Scientist: The target is a VapA/VapB family virulence-associated protein from Pseudomonadota: MDDAKLNFDPNLAAREFANSMAGLLAQDQINAATADMLGAAAANQYPAKCSIISAIFYLRFTIEVTADRGYGRVLKTFTGNAGGISSPGGGALFGTVFTNDINRLYAETVSFQFNSSPVMLNVNFFSKGHAFLGNYMSGGVSTVGGTGGGSGHWK

The starting minibinder is: NEARERYYQSVAREITELVQYGHYDEALELIDEAEAVARRYPDDQLSQEFLELLAEVREDTEERKARAQ

In silico complex, binder last:
């Protein structure tokens, strides 16, 4: 496997994810998601890229699962808006979607929650009833540190 | 206007959080209020961008509310 294609430190990302989701997800869910990030189940990893468009009152996230880590051929696209947050910059971020059921993720995602820091971007996907379906992780491009969320879906 | 920008930021945050957690009626009421404010400034680019966001969020919120019933 080409480790150079992961543009983030998976141990750091797992730690930041666990800290951010403490009290929001059950510990078993946090443990399963972090195990996927650390490479315990490669079949649960899907290359994906993210673009962020910012306005003064919202961030628009576009996350595209791609056929491979060349990030060229798009297979599915998530869109979502998070209000009241702006980013000083944007651009393409290259990362990974982690999920144990990609088809359920595509069909059932209705909302998202994001965590941003200088070293990573994390976007968590939820079904109706706020069940965790999977997440996106990438290395950071400078954004406002913090959390937010909104509605979203895959097409 | 700096006060208008702060209002759009604050209300956008609240609207999208309400929709995120399934409080659709509250979100729709706040969307109505925010649209009324933004429509007062038809030549303001920021207000027009905000109206476009609100239209998207309203449509999504109505769809989600209908599916939740």
């Amino acid at each position: 496997m080409d480790d150079a294609k992961l543009n983030f430190d998976p141990n750091l990302a797992a730690r930041e994810f666990a800290n951010s989701m403490a009290g929001l997800l059950a510990q078993d869910q946090i443990n399963a998601a972090t195990a996927d990030m650390l490479g315990a189940a490669a079949a649960n990893q899907y290359p994906a890229k993210c673009s962020i468009i910012s306005a003064i009152f919202y961030l628009r996230f576009t996350i595209e699962v791609t056929a491979d880590r060349g990030y060229g051929r798009v297979l599915k696209t998530f869109t979502g808006n998070a209000g009241g947050i702006s980013s000083p910059g944007g651009g393409a971020l290259f990362g990974t979607v982690f999920t144990n059921d990609i088809n359920r993720l595509y069909a059932e995602t209705v909302s998202f929650q994001f965590n941003s820091s200088p070293v990573m971007l994390n976007v968590n996907f939820f079904s109706k009833g706020h069940a965790f379906l999977g997440n996106y992780m990438s290395g950071g491009v400078s954004t406002v540190g913090g959390t937010g969320g909104g509605s979203g879906h895959w097409k | 206007n700096e006060a208008r920008e702060r209002y759009y930021q604050s209300v956008a945050r609240e609207i999208t959080e309400l929709v995120q957690y399934g409080h659709y009626d509250e979100a729709l009421e706040l969307i109505d209020e925010a649209e009324a404010v933004a429509r007062r400034y038809p030549d303001d680019q920021l207000s027009q961008e905000f109206l476009e966001l609100l239209a998207e969020v309203r449509e999504d919120t109505e769809e989600r509310k209908a599916r939740a019933q």

What does the site look like?

Colleague: It is mostly strands, with a glycine-rich stretch around target G83, G149 and G150. Target I56, F57 and Y58 offer hydrophobic surface, while R60, N81, S151 and H153 offer polar partners. All structures and outcomes here are computed predictions, and none is an experimental measurement.

Scientist: What comes of R13->K in binder helix 1 with L53->M in helix 3?

Colleague: Neither old residue has assignable contacts, because the starting design cannot be placed reliably. The mutant ranks far better and becomes the reference, the design that further replacements build on. K13 lies against target G83 and G84 and hydrogen-bonds to the T147 backbone, while M53 meets target F57 and Y58. Either replacement could be responsible.

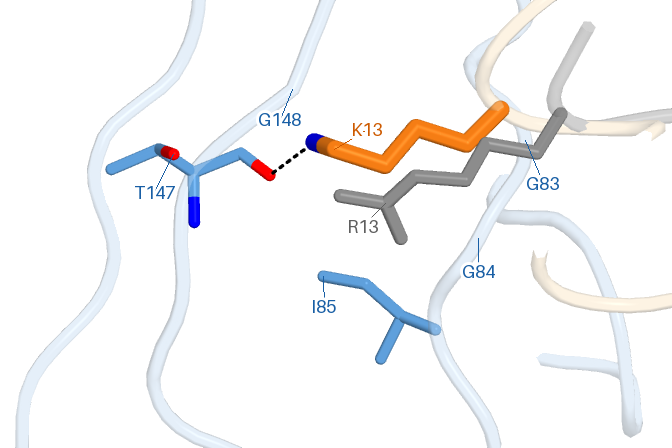
R13->K near target G83, G84 and T147, with the old side chain gray, the new one orange and target residues blue. The close-ups each come from a single predicted structure, whose polar contacts are dashed; the text follows the consensus of the predictions, so the two can differ.

Scientist: Binder F50 rests on target F57. What about F50->I?

Colleague: The modelled interface deteriorates sharply, leaving no dependable pose. A shorter, branched side chain probably cannot reproduce the contact between aromatic rings.

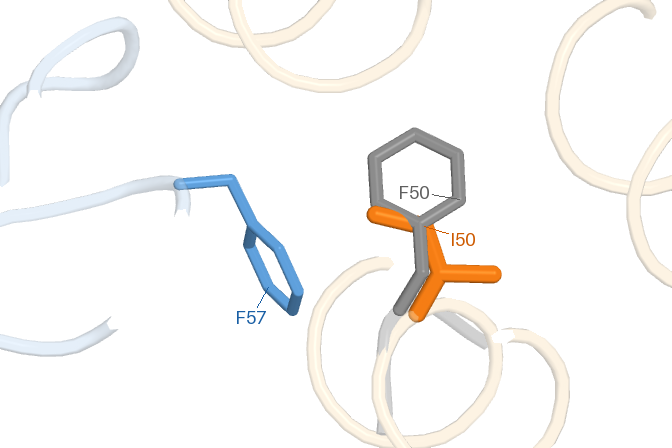
F50->I beside target F57, overlaid on the earlier pose.

Scientist: And K13->Y with D60->S? Binder K13 touches target G83, G84 and T147, and D60, in helix 3, hydrogen-bonds to target S151.

Colleague: That pair is strongly disfavored by the calculation, and its placement is uncertain. Tyrosine may be too bulky there, or serine too short.

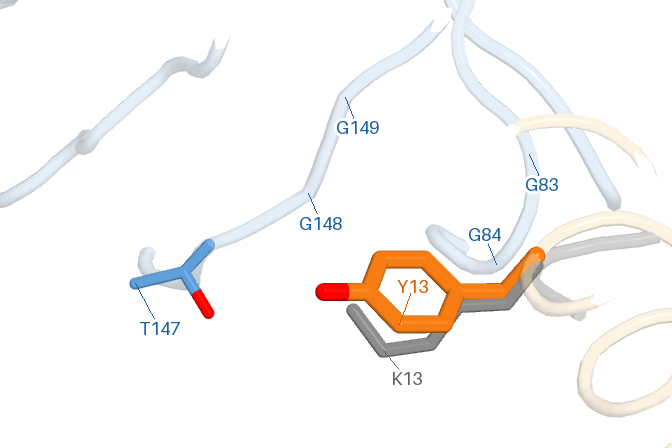
K13->Y near target G83, G84 and T147, overlaid on the earlier pose.

Scientist: Binder T16 touches target A82 and hydrogen-bonds to the G83 and G149 backbones, while binder E56 forms a salt bridge with target R60. How do T16->S and E56->D fare?

Colleague: The mutant ranks far worse, with no settled binding mode. Both replacements keep the functional group but remove a carbon, so packing or reach may matter.

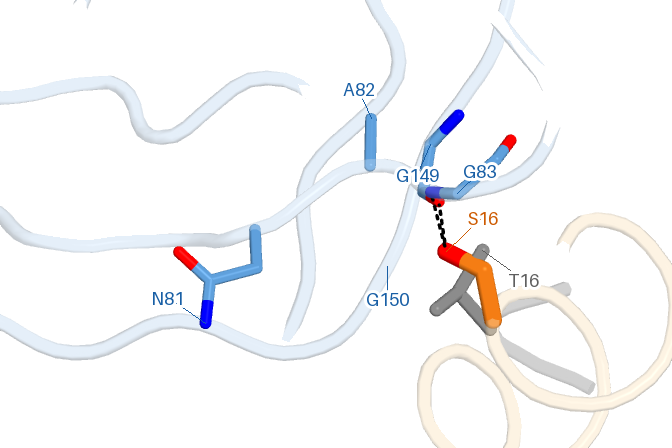
T16->S near target A82, G83 and G149.

Scientist: Take E49->I and R64->P in helix 3. E49 contacts target F57, and R64 hydrogen-bonds to target S151, H153 and the V110 backbone.

Colleague: This mutant underperforms in silico. I49 still meets target F57, but P64 only leans on target V110. Despite new contacts elsewhere, binder K13, T16 and Q20 each lose an interaction. Proline cannot donate arginine's hydrogen bonds and may distort the helix, though I49 could share the blame.

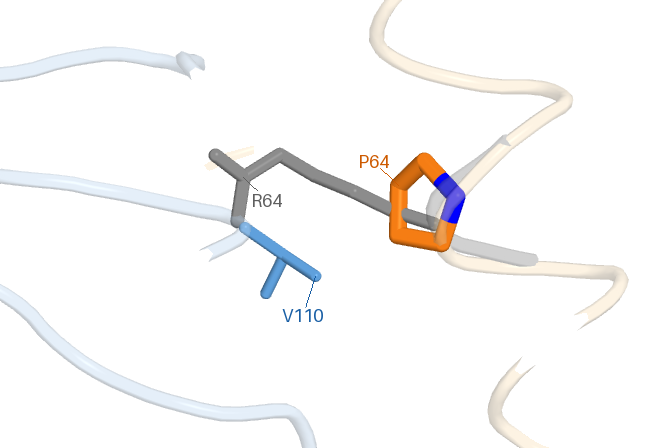
R64->P beside target V110, with the old binder overlaid on the new pose.

Scientist: What if T16->S comes with Q9->F? Besides T16's contacts around target G83, that involves Q9, which touches target I56 and F57 and hydrogen-bonds to the I56 backbone.

Colleague: The modelled interaction gets much weaker, and no reliable pose emerges. Phenylalanine cannot make glutamine's hydrogen bond. Both mutants containing S16 fare badly, which casts suspicion on it without isolating it.

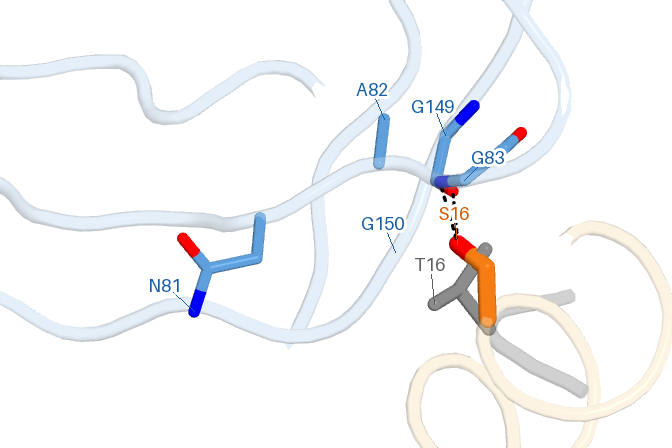
T16->S among target N81, A82, G83 and G150.

Scientist: In helix 1, E5 touches target I56, while Q20 lies over target G149 and G150 and bonds to the F112 and G150 backbones. What do E5->D and Q20->Y do?

Colleague: They rank far worse, and the binder's position becomes unclear. A rigid ring probably cannot substitute for an amide that bridges backbone groups, although shortening E5 may contribute.

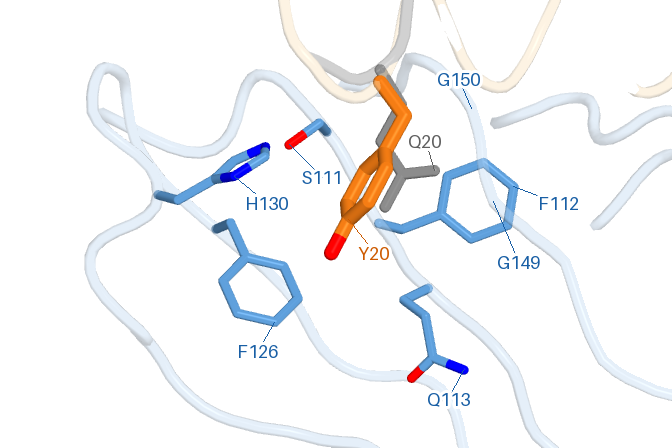
Q20->Y near target F112, G149 and G150.

Scientist: Binder V57, in helix 3, has no consistent target contact. How about V57->F?

Colleague: It underperforms badly in silico. The ring reaches target Y58 and binder A12 meets target G83, but binder E5 and T16 lose their packing against target I56 and A82, respectively. The added bulk may shift how helix 1 sits.

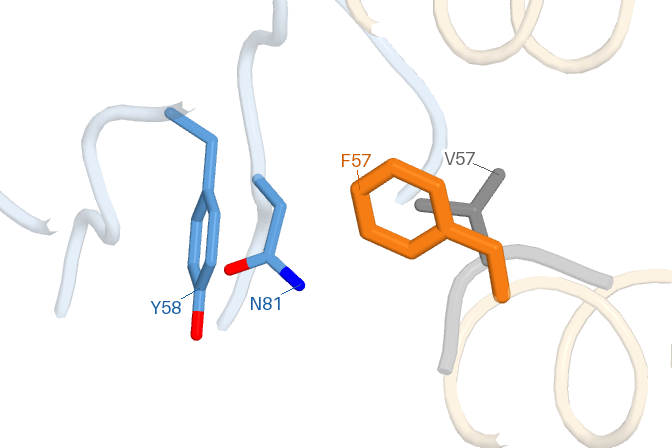
V57->F beside target Y58 and N81.

Scientist: And D60->N with R64->N? Both old residues hydrogen-bond to target S151, and R64 also to target V110 and H153.

Colleague: The modelled interface deteriorates. N60 bonds to target N81, and N64 to target H153 and the V110 and G152 backbones, yet binder K13 stops packing against target G83 and G84. The new polar contacts may come at helix 1's expense.

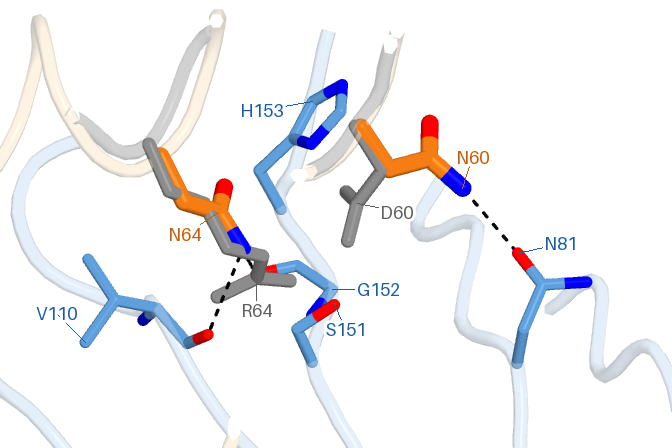
R64->N and D60->N near target N81, V110 and H153, with the old binder overlaid on the new pose.

Scientist: Consider K13->R with E17->S. K13 sits on target G83 and G84 and bonds to T147, whereas E17 only grazes target G148 and G149.

Colleague: The mutant ranks worse. R13 keeps lysine's contacts, S17 has no lasting ones, and binder Q9 loses target F57, which hardly settles the cause. Since a pose survives with the original arginine, M53 plausibly helps establish it.

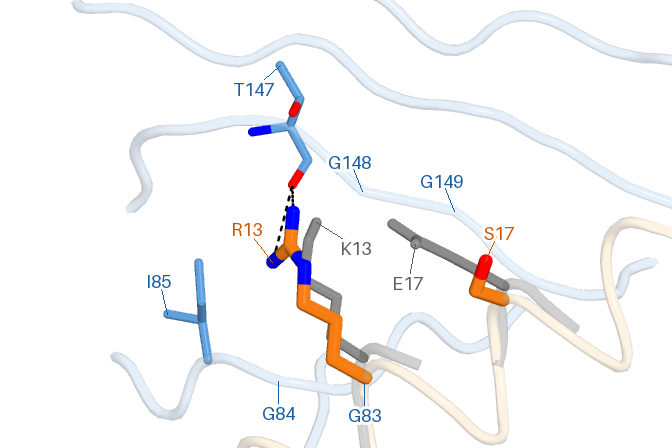
K13->R and E17->S near target G83, G84, T147 and G149.

Scientist: Binder V19, in helix 1, just brushes target S151, and V57 has no regular partner. What happens with V19->G and V57->F together?

Colleague: The modelled interface improves, and this becomes the reference. G19 still only brushes target S151, while binder F57 lies against target Y58 and N81. Binder E56 gains a hydrogen bond to target Y58, binder D60 switches from target S151 to N81, and binder K13 loses its bond to target T147. Because V57->F alone ranks far worse, glycine makes the difference here, perhaps by letting the helices settle around the ring.

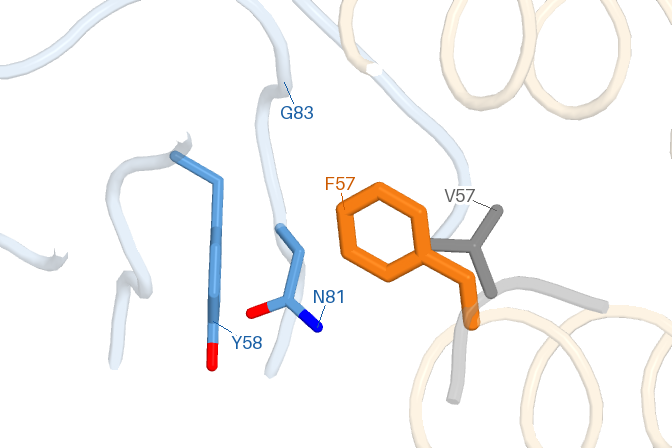
V57->F near target Y58, N81 and G83.

Scientist: Binder A12 now sits against target G83. What does A12->L give?

Colleague: A much weaker modelled interaction, without a trustworthy pose. Helix 1 probably approaches the target too closely there to admit leucine.

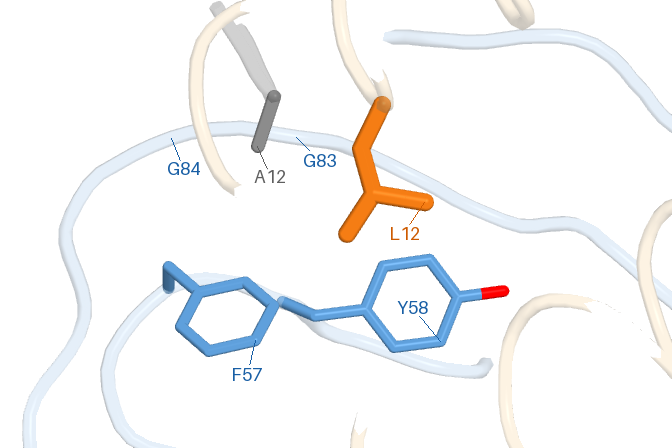
A12->L near target F57, Y58, G83 and G84.

Scientist: And L46->N, where the helix 3 leucine contacts target I56 and F57?

Colleague: It outperforms the reference in silico and takes its place. N46 only skims those residues, while binder E56 gains packing against target R60. A small repositioning may help, but the contacts do not clearly explain the gain.

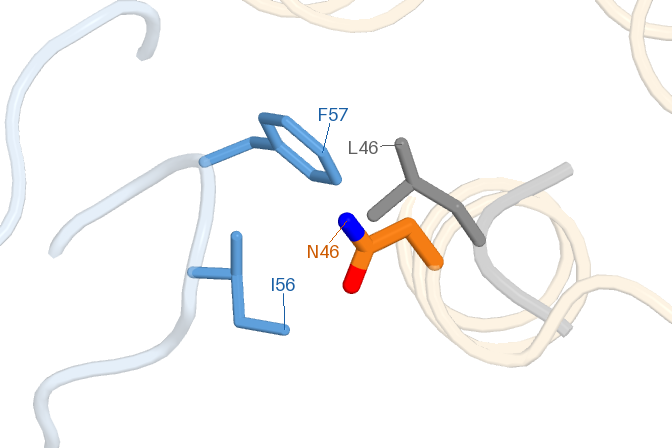
L46->N beside target I56 and F57.

Scientist: Binder E5 now has only a glancing contact with target F57. What about E5->A?

Colleague: The ranking is essentially unchanged, so the reference keeps E5. Alanine makes the same faint contact, and binder E56 loses its packing against target R60. Position 5 seems peripheral.

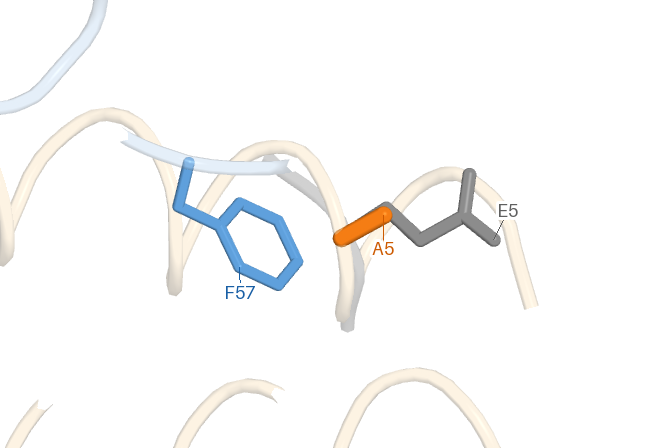
E5->A beside target F57.

Scientist: How do G19->H and F57->L fare? Binder G19 grazes target S151, and binder F57 rests on target Y58 and N81.

Colleague: They are heavily disfavored by the calculation, which cannot place the binder with confidence. Restoring bulk at 19 while removing the ring at 57 may undo their joint fit.

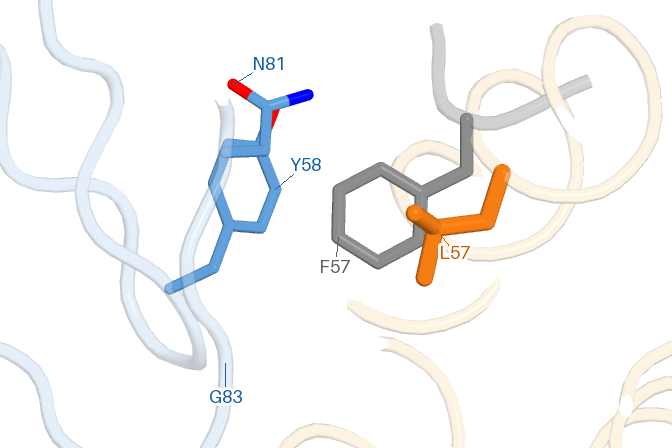
Binder F57->L near target Y58, N81 and G83.

Scientist: Binder E49 now touches target I56. Binder R64 lies along target S151, G152 and H153, with hydrogen bonds to T79, S151 and H153. What of E49->K with R64->H?

Colleague: The modelled interaction gets stronger, making this the reference. K49 still touches target I56, and H64 keeps the packing and the bonds to target S151 and H153, though not arginine's backbone bonds. A compact polar ring may fit well, or the charge reversal at 49 may help; the two cannot be separated.

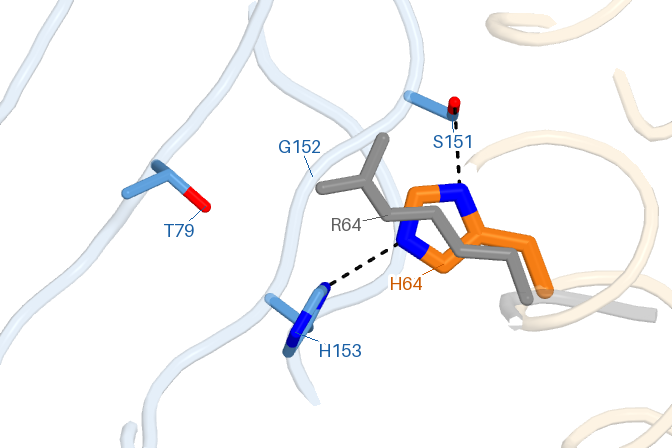
R64->H near target T79, S151, G152 and H153.

Scientist: And G19->I with F50->Y, given that G19 hardly reaches target S151 and F50 lies against target F57?

Colleague: The mutant ranks far worse. I19 presses on target S151 and Y50 on target I56 and F57, but binder Q9 loses its backbone hydrogen bond, and binder T16 trades packing on target A82 and G83 for G150. Bulk at 19 may displace helix 1, although the added hydroxyl could also interfere.

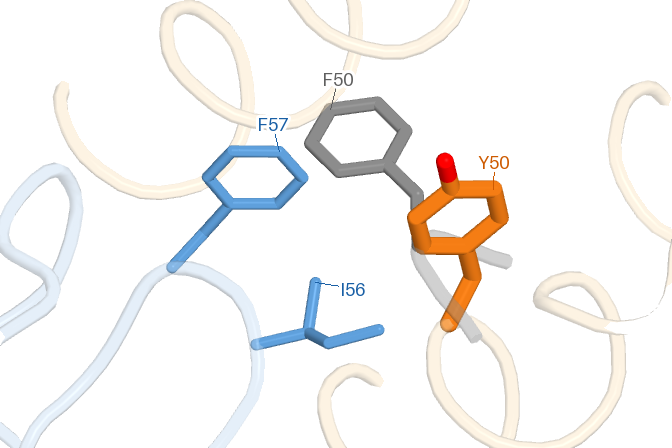
F50->Y beside target I56 and F57.

Scientist: Which design ranks best overall?

Colleague: The one carrying R13->K, V19->G, L46->N, E49->K, L53->M, V57->F and R64->H. It ranks far better than the start and has a confidently predicted interface: NEARERYYQSVAKEITELGQYGHYDEALELIDEAEAVARRYPDDQNSQKFLEMLAEFREDTEEHKARAQ

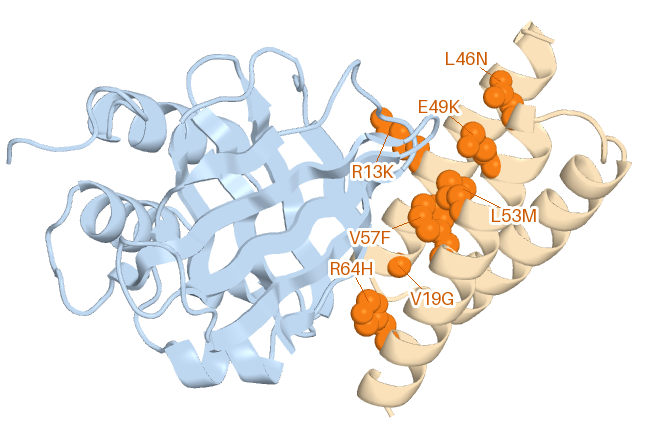
The final complex, with the target pale blue, the binder pale orange and side chains that differ from the start as orange spheres.

Scientist: So what does this target want from a binder?

Colleague: The predictions favor helix 1 lying close against the target's glycine-rich surface, with a small A12, a threonine at 16, a flexible K13, and the amides of Q9 and Q20 bonding to target backbone. On helix 3, they favor aromatic F50 and hydrophobic M53 against target F57 and Y58, with phenylalanine at binder 57 favored only alongside G19. Polar residues complete the modelled interface: binder E56 reaches target R60, binder D60 meets target N81, and binder H64 bonds to target S151 and H153.

They disfavor bulk at binder 12 and losing the ring at 50. Less certainly, since these replacements come in pairs, they disfavor large residues at 19, aromatics at 9, 13 or 20, shorter side chains at 16, 56 or 60, and proline at 64.